Minibinder design against the Natronomonas molybdopterin synthase sulfur carrier subunit

Target sequence: MQLHFEFYATLRDAVGEKSVVRTVPDGVTVADALRAVAEDYDGLQSLLFRENGALRSHITVARNDQPLLEDRDDVVLSEGDTLVLSPGVSGGTATARLAEASQ

Starting binder, 93 residues: SLERRRERYRRYLRDIYEVFYRLAKARGFSEDEIRRELRKLLDRFRRKARSGEYEELFELITGRRPEPDPDETRALREALLSDDTFDEIFRLL

Structure prediction before any mutation:
């Protein structure tokens, strides 16, 4: 299936462009999709993942403009999904307010 | 150069604000609500810069906790404390 990624700030610098399209296996999670993309860009892996392999908590992830909160790493992606990735919006409160507005 | 570093941090701040604006607009926030929240975010970053919490500030803005570097710290401080940073971002919105 095809996924669209939009990288901002330092992530954008590591990728060298804002928008990236990738073909991935059907039914991958957010974390698995990001691991696959990070293999293509050396600086991206260390910006997204801790040494233990966990996705860094200060990275904001939104799927189709819906911010993902708890369990973000395990969200299963669908054909044509767009992921927005950025540092700096984290701090809990800002991301939580965005998610609450959708409810 | 210091100027080049400062402009890089202004670009990072602009990108961060653009993400928040985009997501908030998609979630139905009003223009006034978005501006209010972004001003709060900037004020939080500025308080950390004034209190000297640069390691945490770098992590929030860049995703990294770098070793101390006076030129990077000065560039980030100047980018955050410039009066035109907020106006520049919101002129584009």
């Amino acid at each position: 299936m095809q996924l669209h990624f939009e990288f901002y700030a330092t992530l954008r610098d590591a990728v060298g462009e804002k928008s990236v399209v990738r073909t991935v296996p059907d039914g991958v999670t957010v974390a698995d999709a990001l691991r696959a993309v990070a293999e293509d860009y050396d600086g991206l892996q260390s910006l997204l993942f801790r040494e233990n392999g966990a996705l860094r908590s200060h990275i904001t992830v939104a799927r189709n403009d819906q911010p993902l909160l708890e369990d973000r790493d395990d969200v299963v992606l669908s054909e044509g999904d767009t992921l927005v990735l950025s540092p700096g919006v984290s701090g809990g409160t800002a991301t939580a307010r965005l998610a609450e507005a959708s409810q | 150069s210091l100027e080049r570093r400062r402009e890089r941090y202004r670009r990072y701040l602009r990108d961060i604000y653009e993400v928040f604006y985009r997501l908030a607009k998609a979630r139905g926030f009003s223009e006034d609500e978005i501006r209010r929240e972004l001003r709060k975010l900037l004020d939080r970053f500025r308080r950390k810069a004034r209190s000297g919490e640069y390691e945490e500030l770098f992590e929030l803005i860049t995703g990294r906790r770098p070793e101390p570097d006076p030129d990077e710290t000065r560039a980030l401080r100047e980018a955050l404390l410039s009066d035109d940073t907020f106006d520049e971002i919101f002129r584009l919105l």

The site combined a strand surface on the target (Tyr8, Thr60, Val84 to Ser86), a loop at Gly88 and Val89, and a helix bearing Ala94 and Leu98. Charged target residues, including Glu6, Arg12, Asp13 and Asp65, lay around it. The binder met this surface mainly through helix 1.

The structures were computed, as was every binding effect inferred from them; nothing was measured. Each step made swaps in the working design, the best binder so far, and was compared with it.

Step 1. R11E+F20W+R22Q+F45L was predicted to destabilize the complex. The binder's Arg11 had formed a salt bridge with target Asp13, while its Arg22 had bridged target Glu6 and Asp65 and hydrogen-bonded to Tyr8. Neither replacement held a contact, and binder Trp20 lacked the old phenylalanine's contact with target Val89. Losing positive charge opposite acidic residues probably hurt. The starting binder was kept.

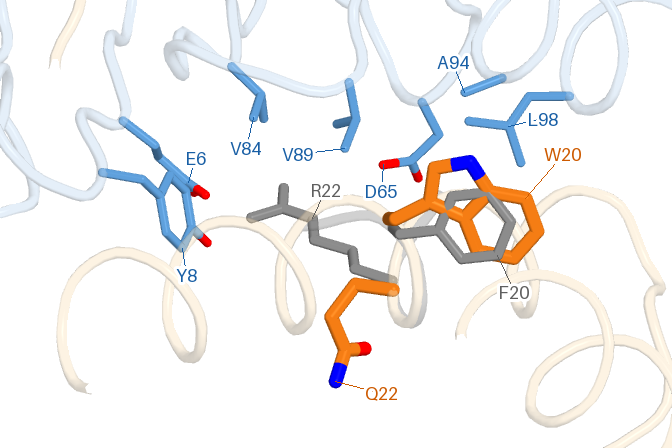
F20W and R22Q, with old side chains in gray, new ones in orange and target residues, including Glu6, Asp65 and Leu98, in blue. Only one of the repeated predictions is pictured each time, with dashes for its possible hydrogen bonds; a bond that most other predictions lack is treated as absent in the text.

Step 2. V19F+R27N+K48L+E59L was predicted to stabilize the complex and became the working design. Binder Phe19 kept the valine's contacts with target Tyr8, Val84, Ser86 and Val89 and also reached Thr60 and Leu85, suggesting that a ring covered the strands better. Binder Asn27 hydrogen-bonded to the target's Asp65 backbone, replacing the arginine's bond to Gln66. Binder Leu59 still lay against target His58, and Leu48 made no lasting contact. No swap could be credited alone.

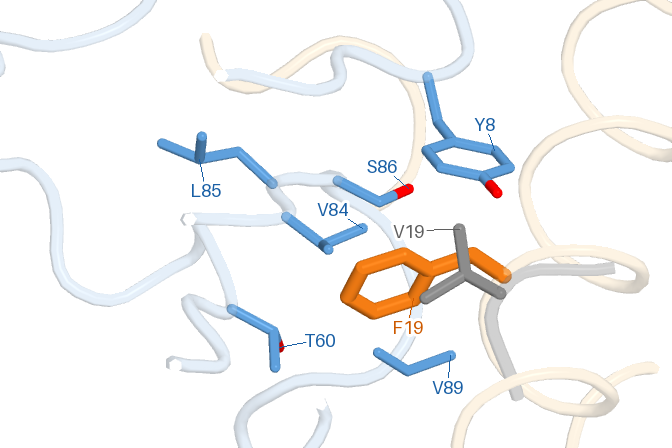
V19F with target Tyr8, Thr60, Val84, Leu85, Ser86 and Val89.

Step 3. F19S+L23W+F29H+R44E was predicted to destabilize the complex severely and was discarded. No reliable binding arrangement emerged, so only the old contacts offered clues. Serine removed the binder's ring from the strands, and tryptophan may have crowded the spot where Leu23 met target Ala62, Asp65 and Leu98. Binder Phe29 had rested on the target helix, and Arg44 had hydrogen-bonded to the target's Ser90 backbone.

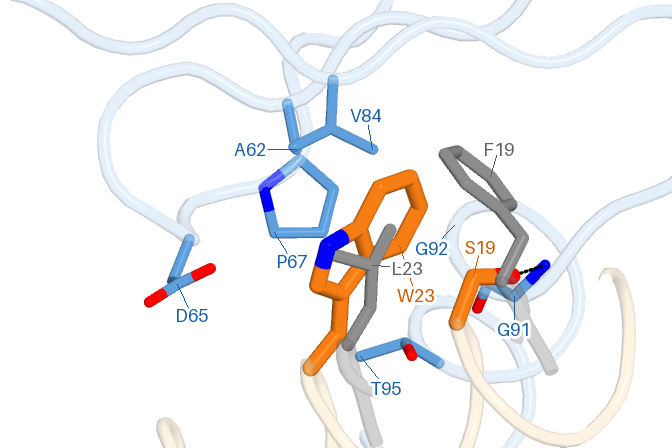
L23W and F19S near target Ala62, Asp65 and Val84.

Step 4. R8M+Y12I+F19Q+R22K was set aside after a large predicted destabilization. Binder Ile12 could not make the tyrosine's hydrogen bond to target Asp13, and Gln19 no longer reached target Thr60, Leu85 or Val89. Binder Lys22 retained its links to target Glu6 and Tyr8 but lost Asp65 and sat near the like-charged Lys18. Helix 1 thus gave up both polar and nonpolar contacts.

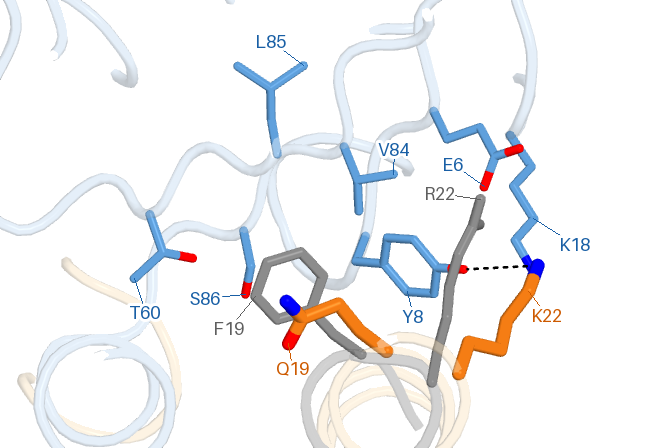
F19Q and R22K with target Glu6, Tyr8, Lys18 and Val84.

Step 5. With E18P+F45Y, the complex was predicted to be much less stable, and neither swap was kept. Binder Glu18 had only grazed target Tyr8, and Tyr45 gained a hydrogen bond to the target's Gly88 backbone, where phenylalanine had simply rested. These contacts explained little. Proline lacks a backbone hydrogen-bond donor and may have distorted helix 1.

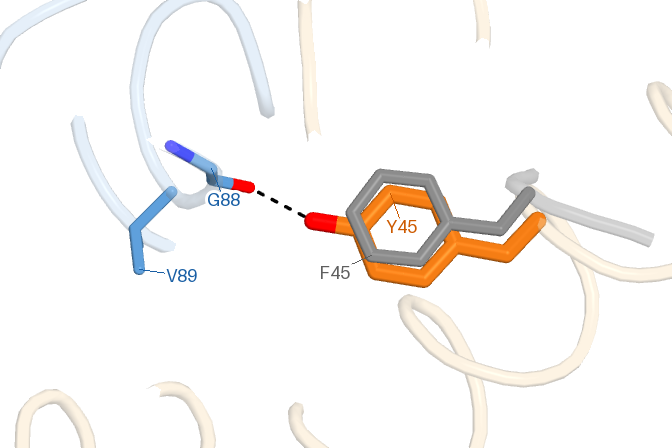
F45Y beside target Gly88 and Val89.

Step 6. D15Y+F19E+R44L+I61M was predicted to destabilize the complex heavily, leaving no credible docked structure, and was dropped. Binder Asp15 had formed a salt bridge with target Arg12 and a hydrogen bond to the Ala9 backbone. Tyrosine removed that charge, while Glu19 put a charge where the ring had covered the strands. Either could have been costly, as could losing the binder's Arg44 bond to target Ser90.

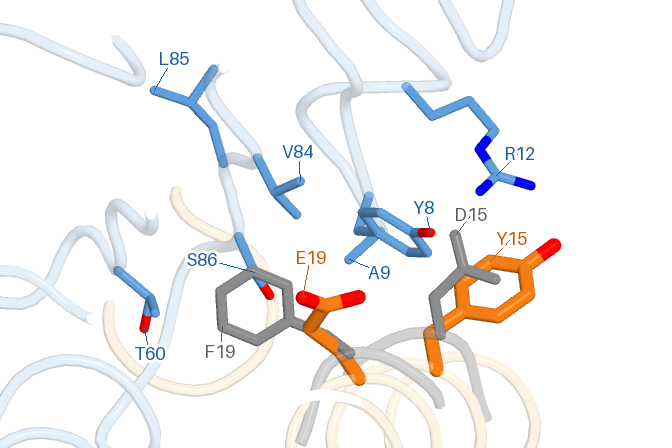
F19E and D15Y with target Tyr8, Ala9, Arg12 and Val84.

Step 7. F20L+L42R was predicted to stabilize the complex, and both swaps entered the working design. Binder Leu20 touched target Ala94 but lost the phenylalanine's contact with Leu98; position 42 stayed clear of the target. Elsewhere, binder Glu37 reached target Leu98, Phe29 reached Ser102 and Leu60 settled against Val89, while Ile16 and Phe19 lost contacts with the target loop. This reshuffling did not clearly explain the gain.

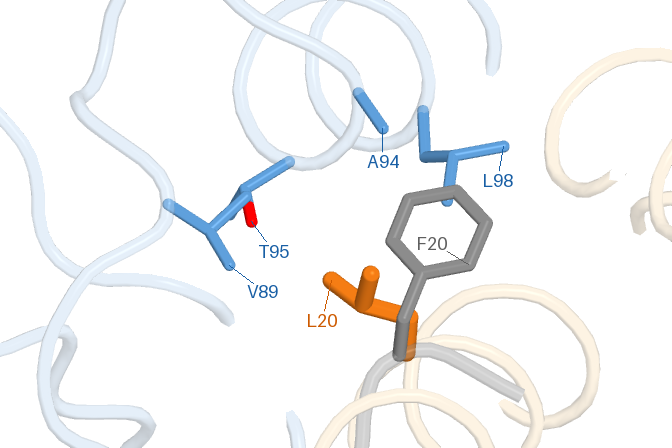
F20L with target Val89, Ala94, Thr95 and Leu98.

Step 8. A24F+D69T was predicted to destabilize the complex and was not adopted. Binder Phe24 added target Ala94 to the alanine's contact with Leu98, but binder Phe29 and Glu37 both lost Leu98. Position 69 had no lasting contact before or after. The added ring may have displaced its neighbors on the target helix, though other contacts formed too.

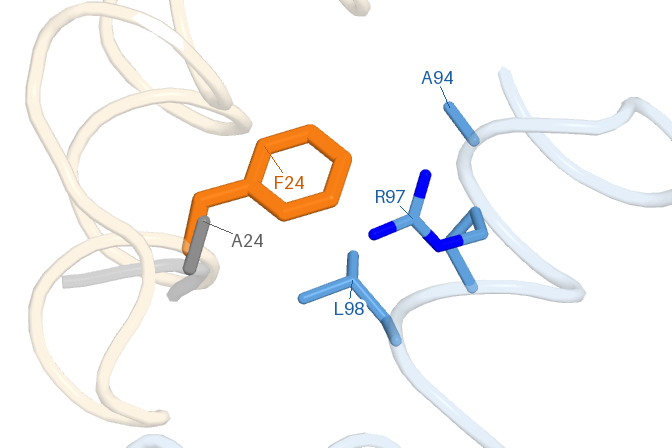
A24F with target Ala94, Arg97 and Leu98.

Step 9. R8Q+R11E+R22H+A26F brought a large predicted destabilization, shifted the binder on the target and was rejected. As in step 1, the binder lost the Arg11 salt bridge to target Asp13 and all of Arg22's contacts. Shorter and mostly neutral, histidine was probably a poor partner for the acids. Binder Phe26 lay against target Asp65, as alanine had.

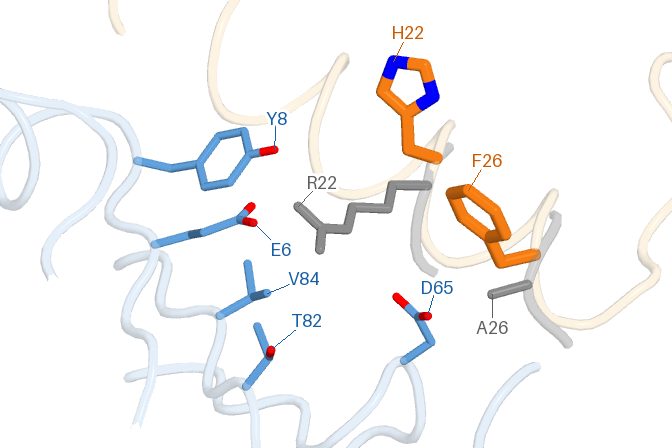
R22H and A26F with target Glu6, Tyr8 and Asp65.

Step 10. Y12L+D15P+R22L+R64K was also discarded, being predicted to destabilize the complex greatly. The binder had no dependable placement. The swaps removed the side chains that had bonded to target Asp13, Arg12, Glu6 and Asp65, and put a proline inside helix 1. The effect of lysine at binder position 64, formerly against target Leu47 and Arg56, could not be separated out.

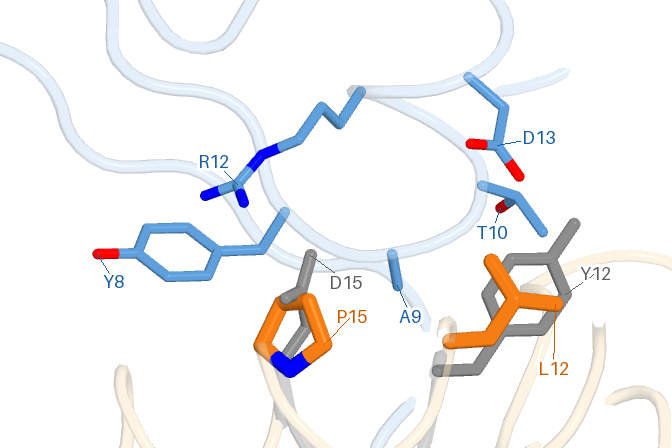
D15P and Y12L with target Ala9, Arg12 and Asp13.

Step 11. F29W+L60A left the predicted stability essentially unchanged, so the working design stood. Binder Trp29 kept target Leu98 and exchanged Ser102 for Arg97 and Ala101. Binder Ala60 still touched target Val89, although the backbone hydrogen bond between those positions disappeared. The target helix seemed to accept a larger ring, unless a gain and a loss cancelled.

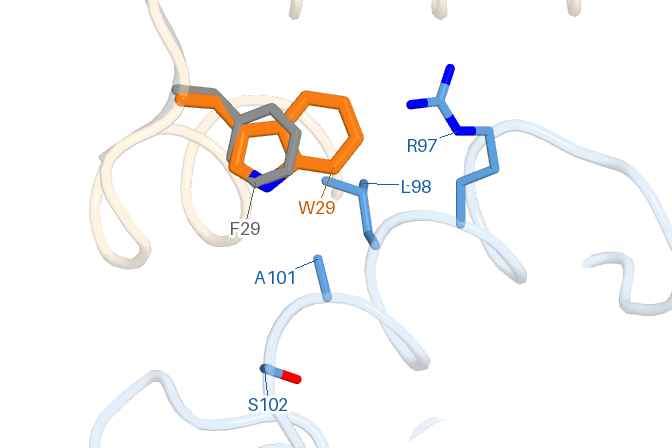
F29W with target Arg97, Leu98, Ala101 and Ser102.

Step 12. E18S+R22K+N27K+F29K was predicted to make the complex far less stable and was abandoned. Binder Ser18 lost the glutamate's salt bridge to target Lys18. Binder Lys22 bridged both target acids but lost Tyr8 and Val84, so charge alone did not reproduce arginine's contacts. Binder Lys27 lacked the asparagine's hydrogen bonds to target Asp65 and Gln66, and Lys29 kept only Leu98.

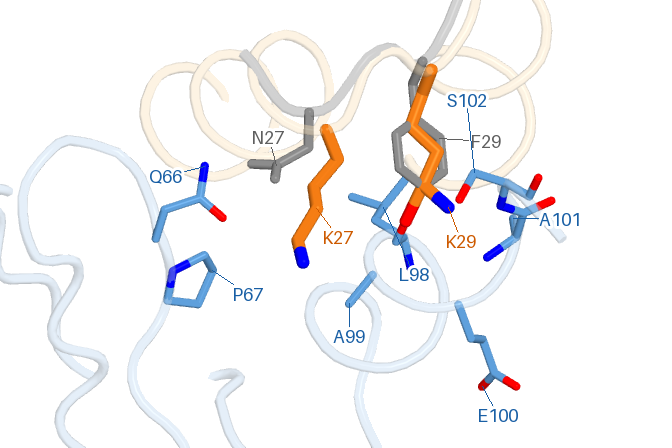
F29K and N27K with target Gln66, Pro67, Leu98 and Ser102.

Step 13. For E18S+A26L+F29H+L41K, the prediction was a steep loss of complex stability, and the swaps were dropped. The salt bridge to target Lys18 vanished again, and binder His29 touched target Ser102 but not Leu98, perhaps because a polar ring suited leucine poorly. Binder Leu26 stayed against target Asp65, and position 41 held no contact in either form.

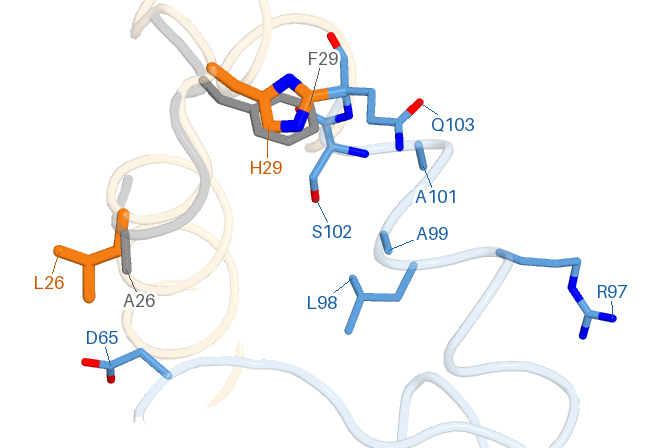
F29H and A26L with target Asp65, Leu98 and Ser102.

Step 14. I16L+I61S was predicted to destabilize the complex sharply and was not retained. Both binder isoleucines had only brushed the target, around its Ser86 to Val89 stretch. Leu16 remained marginal and Ser61 lost touch. Such small contact changes did not explain the result; the isoleucines may have supported the binder's own fold.

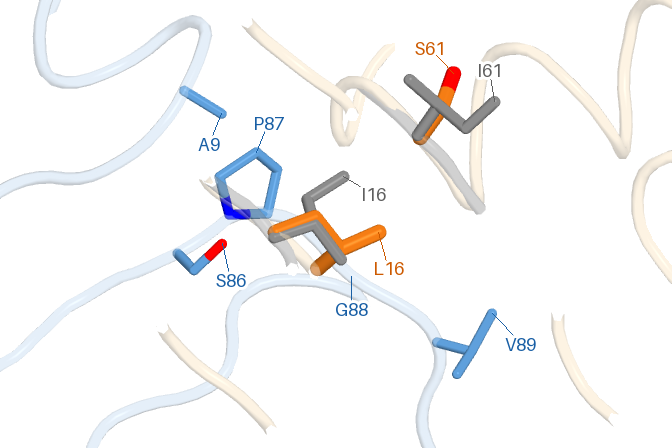
I16L and I61S near target Ser86, Pro87, Gly88 and Val89.

Step 15. A large destabilization was predicted for F19H+E37P, which was set aside. Binder His19 kept target Tyr8, Thr60 and Ser86 but lost the nonpolar Val84 and Leu85, and neighboring Arg22 lost its hydrogen bond to target Tyr8. Binder Pro37 gave up target Leu98 and may have disturbed helix 2, so the smaller, more polar ring could not be blamed alone.

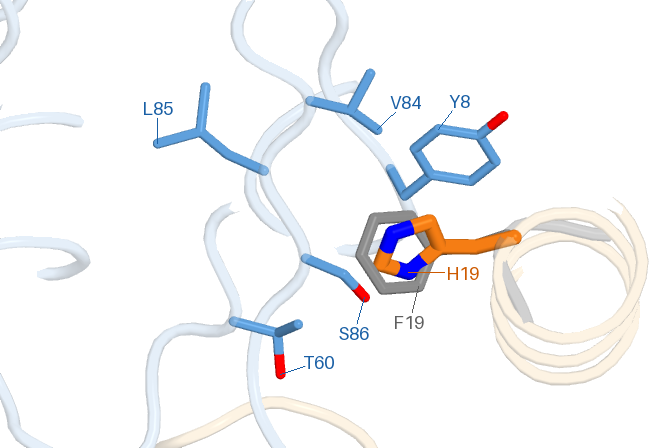
F19H with target Tyr8, Thr60, Val84, Leu85 and Ser86.

Step 16. D15E+L20F was predicted to be about neutral for the complex and was not carried forward. Binder Glu15 reproduced the aspartate's contacts, including the salt bridge to target Arg12 and the bond to the Ala9 backbone. Restored Phe20 regained target Leu98. That reversal made it doubtful that F20L alone had produced the gain in step 7.

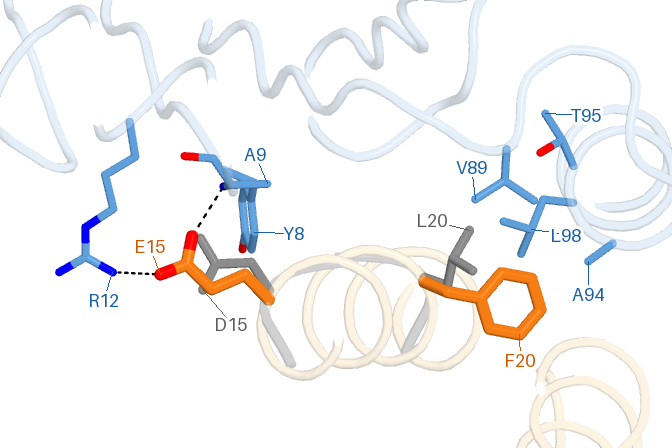
D15E and L20F with target Ala9, Arg12, Ala94 and Leu98.

Step 17. A26K+L41H+L59F+I61L made no appreciable difference to predicted stability, and the working design stayed. Binder His41 gained a hydrogen bond to the target's Gly88 backbone, and the backbone of binder Leu61 bonded to target Thr10. Binder Lys26 lay against target Asp65 without a salt bridge, while Phe59 only skimmed target His58. Losses elsewhere, including binder Arg22 against target Val84, may have offset the new bonds.

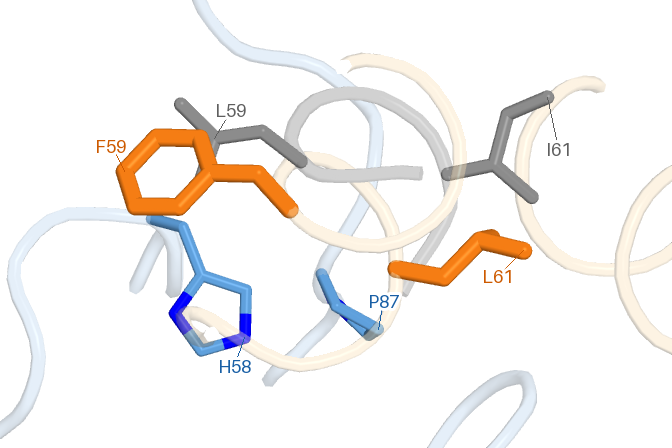
I61L and L59F with target His58 and Pro87.

Step 18. E18Y+F19G+E37W+L41D was predicted to destabilize the complex markedly and was discarded. Binder Gly19 kept only a faint touch on target Tyr8, and Tyr18 lost the salt bridge to target Lys18. Binder Trp37 reached target Thr93, Ala94 and Arg97, and Asp41 hydrogen-bonded to the target's Thr93 backbone. These additions apparently could not make up for uncovering the strands.

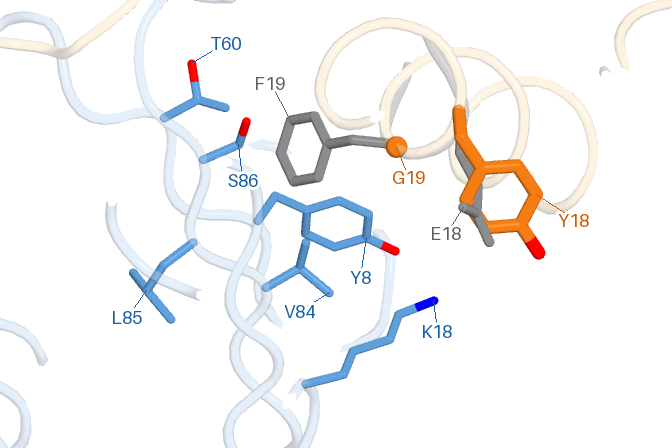
F19G and E18Y with target Tyr8, Lys18, Thr60 and Val84.

The best binder came from step 7 and carried V19F+F20L+R27N+L42R+K48L+E59L. Its interface was modelled with confidence, and its complex was predicted to be far more stable than the starting one.

Final sequence: SLERRRERYRRYLRDIYEFLYRLAKANGFSEDEIRRELRKLRDRFRRLARSGEYEELFLLITGRRPEPDPDETRALREALLSDDTFDEIFRLL

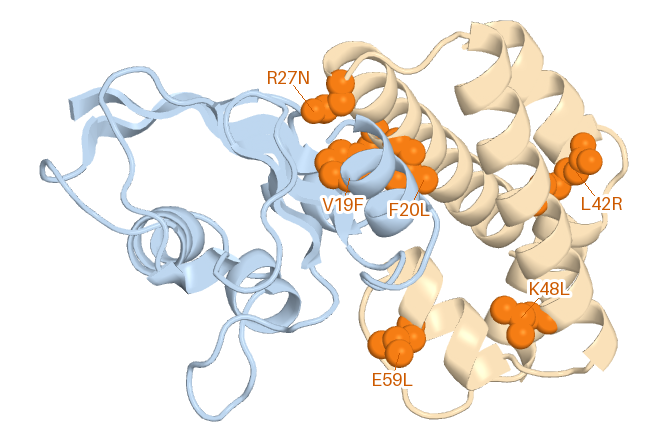
The whole final complex, with the target in pale blue, the binder in pale orange and side chains that differ from the start as orange spheres.

Because swaps always came in groups, the preferences of single positions remained inferences. The predictions favored a binder whose helix 1 laid a large nonpolar ring, Phe19, across the target's Tyr8, Thr60 and Val84 to Ser86. Every set that made this position polar or tiny was predicted to do much worse. Around it, they favored matched polar partners on the binder: Arg22 for target Glu6, Asp65 and Tyr8; Arg11 and Tyr12 for Asp13; aspartate or glutamate at 15 for Arg12; Glu18 for Lys18; and Asn27 for the Asp65 backbone and Gln66.

Toward the target helix, the predictions favored leucine or phenylalanine at binder position 20, a small residue at 24, and phenylalanine or tryptophan at 29, with Leu23 nearby against target Ala62 and Asp65. They argued against prolines within the binder's helices, replacing Arg22 even with lysine, and changing Ile16 while making position 61 polar. Extra contacts at the edges brought no predicted benefit when the ring and its surrounding salt bridges were disrupted.